# Fitting a minibinder to a WYL domain-containing protein

A surface that mixes small residues, greasy side chains and arginines poses a chemical problem: a binder must cover the nonpolar parts without depriving nearby polar groups of partners. The target here, a WYL domain-containing protein from Pseudomonadota, offered such a surface to a 78-residue minibinder. All structures were computed, and every verdict on binding was a prediction drawn from a modeled interface, not a measurement.

Target sequence: MKPADFHIGLEFVAGAGFRWRCTDVGSRTILAIRLDRNDTNWYQGPPYIAKEVVFDEHDLARCHPTNADALSAAATERQTSAHPGYSSAALTHMLKVRRAHAYPYPGVLRFDRRRTDGEILHPFAGRQEEGEWVVELYLPFQDAYEVMTERDFIALPRATSADLRSRAVTQNTRR

Starting binder: MLTAEEIKRDLILEFAERAAKESNEEMRYLYNLAKETIDKRNDKELYRFLFLADKVFQFGNIEYFDELKRFLEKVKKR

Initially, binder helix 3 lay across target A16, G17, A70 and L71. Helices 2 and 4 met the target helix bearing L91, L95, R98 and R99. Every swap below was in the binder, and each round was compared with the running best, at first the starting design.

## The rim and the nonpolar contacts

Round 1 combined N24T, in a loop, with E67F, in helix 4, and came out behind in the prediction. N24 had rested against target T92, which threonine only grazed. E67 had brushed target A16 and F18, but phenylalanine found no lasting partner, so its greasy ring apparently bought nothing. Binder F59 also lost target E77.

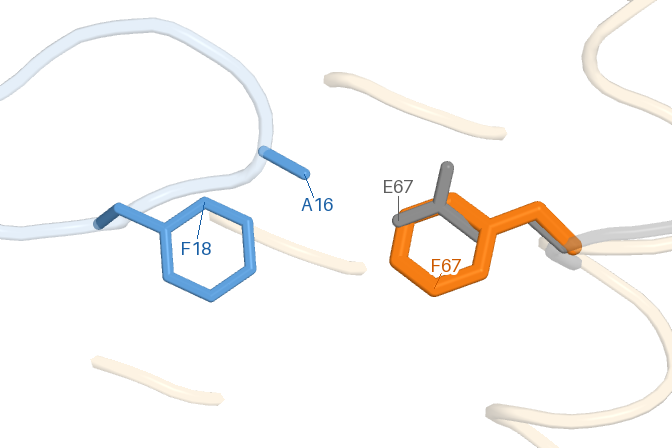
E67F beside target A16 and F18, with the old side chain gray, the new one orange and target residues blue. In every panel, a dashed line is a polar contact in that particular model; a bond that most other predictions lack is treated as absent in the text.

Round 2 made L2F, F51M and I62N, and was far less likely to bind, by the model. Loop residue L2 had only skimmed target Q79, but F51 in helix 3 had covered target A16, G17 and A70, and I62 in helix 4 had nestled against target M94, L95 and R98. The variant could not be placed reliably. A polar amide among nonpolar neighbors was a plausible liability, though not separable from the other swaps.

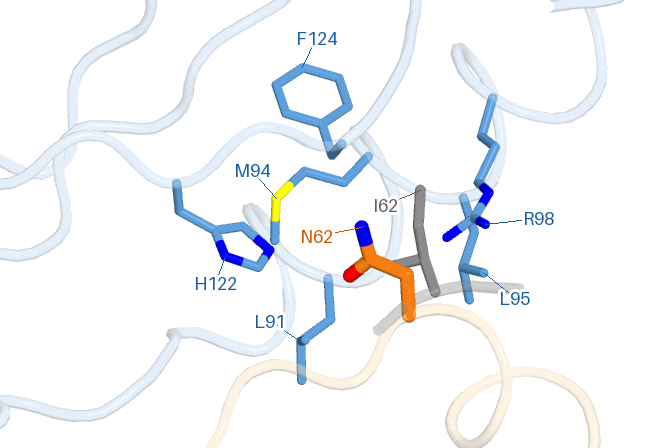
I62N with target L91, M94, L95, R98, H122 and F124.

## Around target S88 and H122

With Y31V and G60S, round 3 fell far behind in the prediction. Y31 in helix 2 had leaned on target S88 and hydrogen-bonded to it, which valine's side chain cannot do. Loop residue G60 had bonded through its backbone to target H122. No dependable pose emerged; perhaps that loop needed glycine's small size or unusual backbone angles.

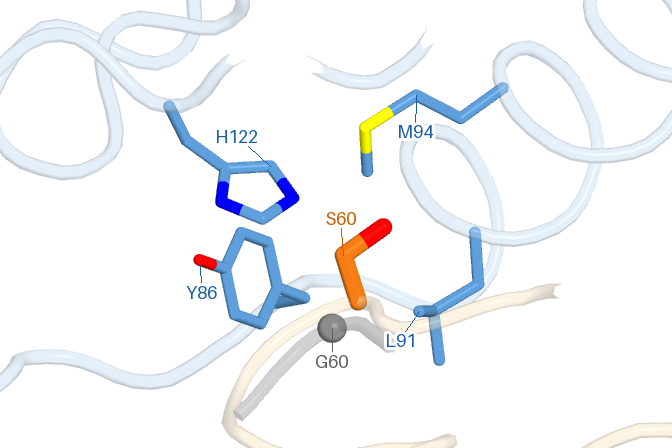
G60S near target Y86, L91, M94 and H122.

Round 4 brought E22Q, E26R and I62M, leaving the binder much less likely to bind, by the model, with its position unresolved. Loop residue E22 had hydrogen-bonded to target S88, and E26 in helix 2 had formed a salt bridge with target R99. Arginine at 26 could have turned attraction into repulsion, while methionine may have fitted I62's niche poorly.

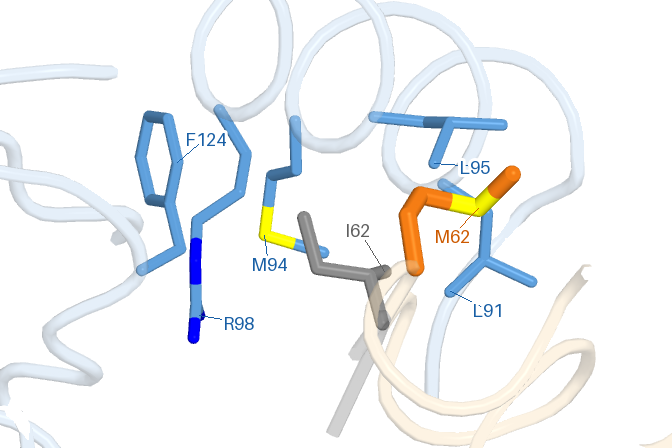
I62M laid onto the earlier design's pose, with target L91, M94, L95, R98 and F124.

F59N and G60K, in round 5, came out far behind in the prediction. They removed the helix 3 ring that lay against target E77 and replaced the glycine beside target H122. Without a trustworthy pose, crowding by lysine and loss of the ring both remained possible causes.

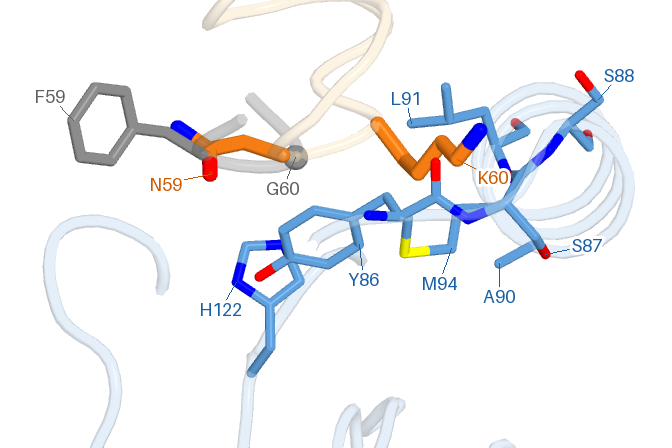
G60K and F59N laid onto the earlier design's pose, near target Y86, S88, L91 and H122.

## Along binder helix 3

Round 6 paired I7V with F57E and was less likely to bind, by the model. In helix 1, valine grazed target L71 much as isoleucine had. In helix 3, glutamate gave up F57's contact with target L91 and made a backbone bond to target Y86. Binder V56 picked up L91, but binder M27 lost it, and the salt bridge from binder E14 to target R78 vanished. A charge seemed a poor substitute for a ring beside leucine.

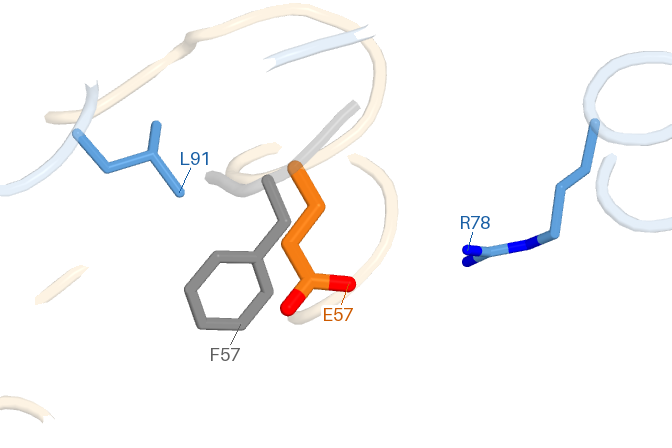
F57E with target R78 and L91.

Round 7 changed helix 3 with F51Y, A53S and D54N, and came out ahead in the prediction. Tyrosine lay against target G15 and A16, where phenylalanine had covered A16, G17 and A70. Serine hydrogen-bonded to target R78, whereas alanine had lacked a steady partner. D54 had merely brushed target A74; asparagine bonded to its backbone and to R78. An amide can donate a hydrogen bond to a backbone carbonyl, as a carboxylate cannot, which may have helped. All three swaps were kept, with the credit undivided.

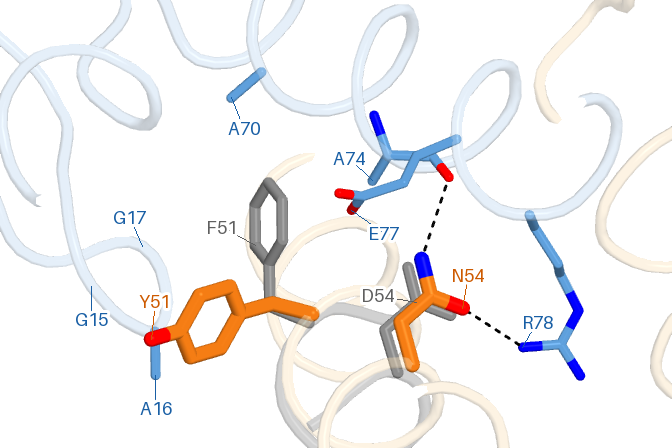
F51Y and D54N with target G15, A16, A70, A74, E77 and R78.

N24A and F59Y left round 8 about level in the prediction and were not kept. Alanine grazed target T92, as N24 by then did. Tyrosine preserved the ring's contact with target E77 and added a hydrogen bond, whose value may have been offset by displacing water from both partners.

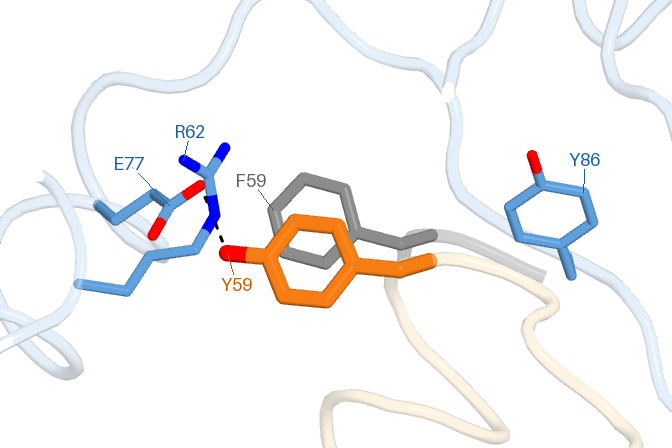
F59Y with target R62, E77 and Y86.

## The flanks of the interface

Round 9 altered helix 2 with E26L and Y31G; by the model, binding became far less likely. E26 had been only lightly touching target R99 in the running best, while Y31 bonded to target S88. The variant had no reliable placement. Both polar groups were gone, and glycine may also have loosened the helix.

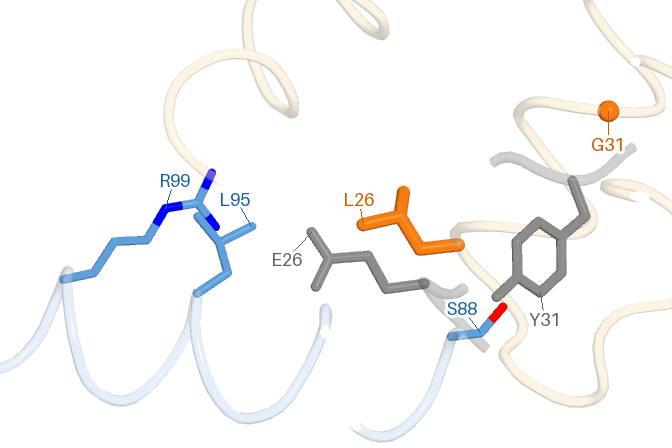
E26L and Y31G near target S88, L95 and R99.

Round 10 tried K44W, L46R and E63A, and was about as likely to bind as the running best, by the model. In helix 3, tryptophan settled against target G17, F18 and N67, extending lysine's faint contact, while arginine abandoned L46's contact with target L71. In helix 4, alanine gave up the salt bridge to target R98. Gains and losses may have canceled, and none of these swaps was retained.

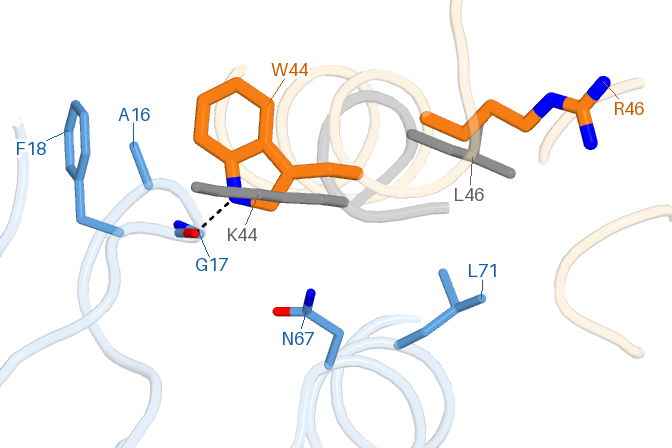
K44W and L46R with target A16, G17, F18, N67 and L71.

## The face opposite target L91 and L95

For round 11, S53N and I62V came out ahead in the prediction and entered the running best. Asparagine lost serine's bond to target R78 and found no regular partner, suggesting that bond was dispensable. Valine kept target M94, L95 and R98, and reached L91 in place of F124. A compact, branched side chain may have sat more comfortably there. Binder N54 also gained a bond to target E77, while Y31 lost its bond to target S88.

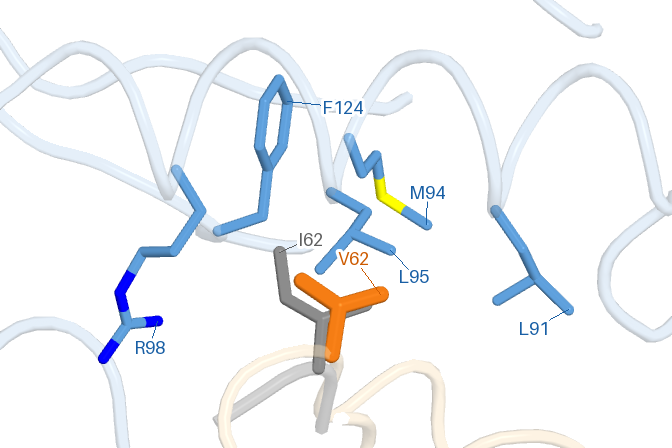
I62V with target L91, M94, L95, R98 and F124.

Round 12, with E26P, Y31R and F59M, landed far behind in the prediction. Proline traded the salt bridge to target R99 for contact with target T92. Arginine only skimmed target S88, like the tyrosine before it. Methionine left target E77 and brushed Y86 and H122. Binder L46, Y47 and L50 also lost contacts at target L71 or A74, suggesting a wider shift.

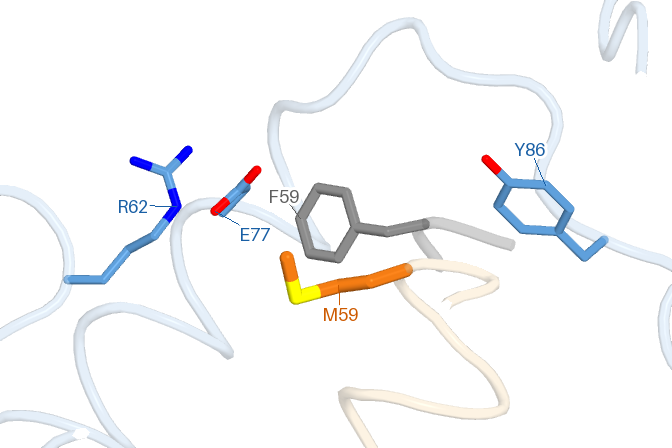
F59M with target R62, E77 and Y86.

I7L and F57P made round 13 far less likely to bind, by the model, which offered no credible pose. I7 had by then been touching target L71 and A75, and F57 target L91. Proline removed the aromatic ring and a backbone NH, possibly distorting helix 3.

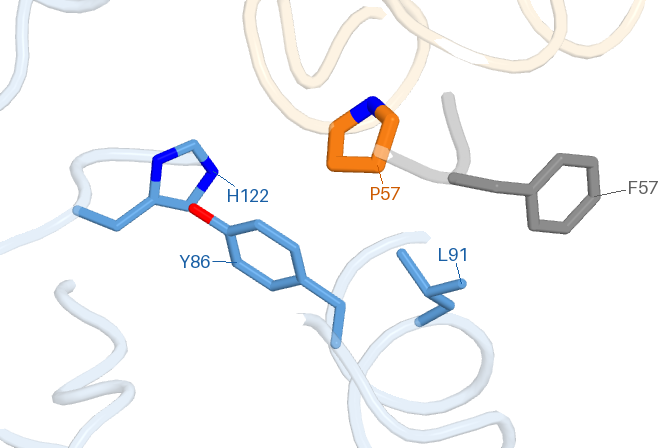
F57P laid onto the earlier design's pose, with target Y86, L91 and H122.

Round 14 introduced M27S, F57M and D66E, and trailed by a wide margin in the prediction. M27 in helix 2 and F57 had both covered target L91, with M27 also reaching T92; D66 in helix 4 had paired with target R99. The complex was too uncertain to read. Since glutamate preserved the charge, thinner cover over L91 was a reasonable suspect.

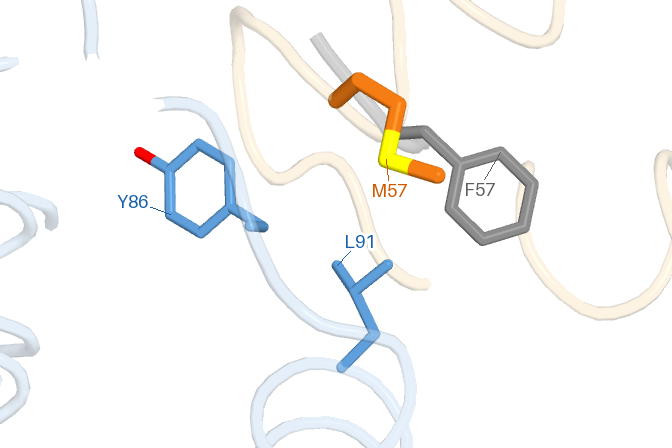
F57M beside target Y86 and L91.

## The patch around target L71 and A74

Round 15 carried E26Q and Y47T and was less likely to bind, by the model. Neutral glutamine lost the salt bridge to target R99. Y47, in helix 3, had spanned target A16, G17, A70, L71 and A74 while bonding to the backbone of G15. Threonine kept A70 and L71 and bonded to target N67, but seemed too short to cover this patch of mostly small residues.

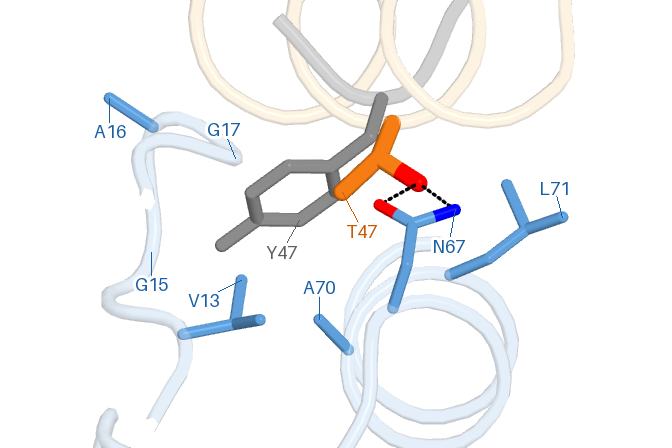
Y47T with target G15, A16, G17, N67, A70 and L71.

The I7M and N54E of round 16 came out behind in the prediction. Methionine kept target L71 but lost A75. Glutamate formed a salt bridge with target R62, surrendering asparagine's bonds to target E77 and the A74 backbone, and binder Y47 slipped off target A16 and A70. As round 7 had suggested, this position seemed to suit an amide better than an acid.

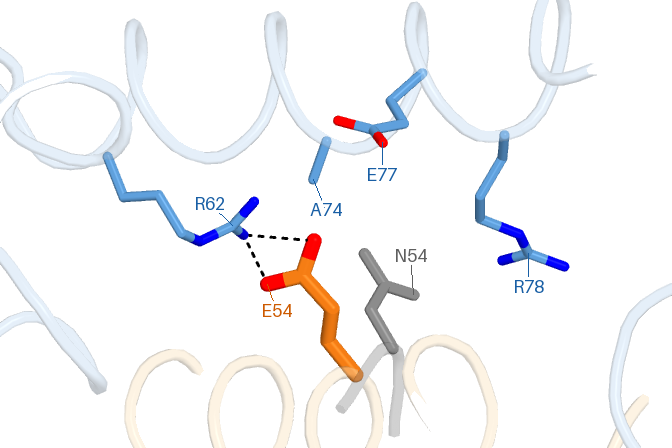
N54E with target R62, A74, E77 and R78.

Round 17 made L2K and D43E, which were more likely to bind, by the model, and were kept. Neither leucine nor lysine at loop position 2 held a lasting contact. D43 in helix 3 had none either, but glutamate reached target L71, presumably thanks to its extra methylene. Binder Q58 also gained a bond to the backbone of target Q79. These modest changes did not fully explain the gain.

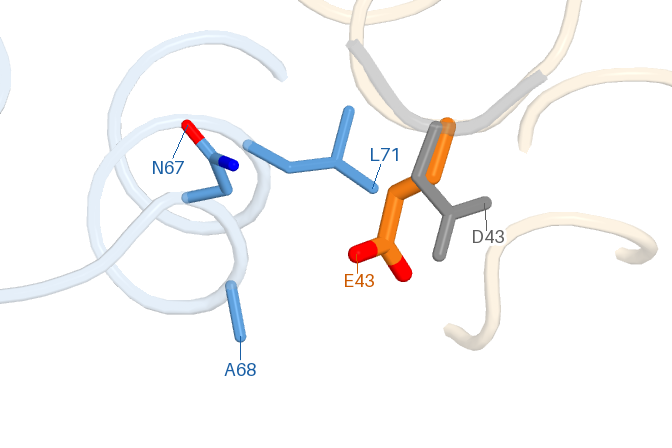
D43E with target N67, A68 and L71.

## What this target wants

The round 17 design was the best overall, far ahead of the start in the prediction and with a confidently modeled interface. It differed from the start by L2K, D43E, F51Y, A53N, D54N and I62V.

Final binder: MKTAEEIKRDLILEFAERAAKESNEEMRYLYNLAKETIDKRNEKELYRFLYLNNKVFQFGNVEYFDELKRFLEKVKKR

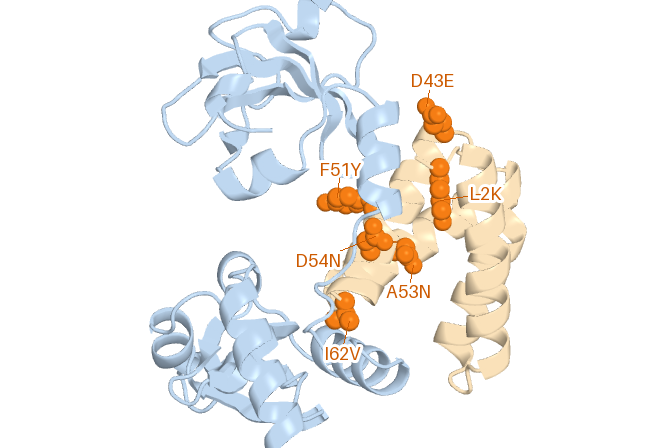
The final complex, target pale blue and binder pale orange, with side chains that differ from the start as orange spheres.

Because swaps came in groups, these preferences remained inferences. The predictions favored nonpolar cover over two target patches. Around target A16, L71 and A74, that meant binder Y47 and Y51, supported by I7, L50 and the carbon chain of E43. Around target L91 and L95, it meant M27, aromatic F57, compact V62 and F65.

Among polar contacts, the predictions favored an amide at binder 54 for target E77 and the A74 backbone, glycine at 60 beside target H122, and acids at 26 and 66 facing target R99. Binder 59 suited either phenylalanine or tyrosine, and tyrosine at 31 seemed worth keeping even after its hydrogen bond faded.

The changes to avoid, by the model, were removing the rings at binder 31, 47, 57 or 59, enlarging G60, dropping the charge of E26, and putting a polar or long side chain at 62. A new hydrogen bond or salt bridge did not by itself ensure better predicted binding, especially when existing nonpolar contacts were lost along the way.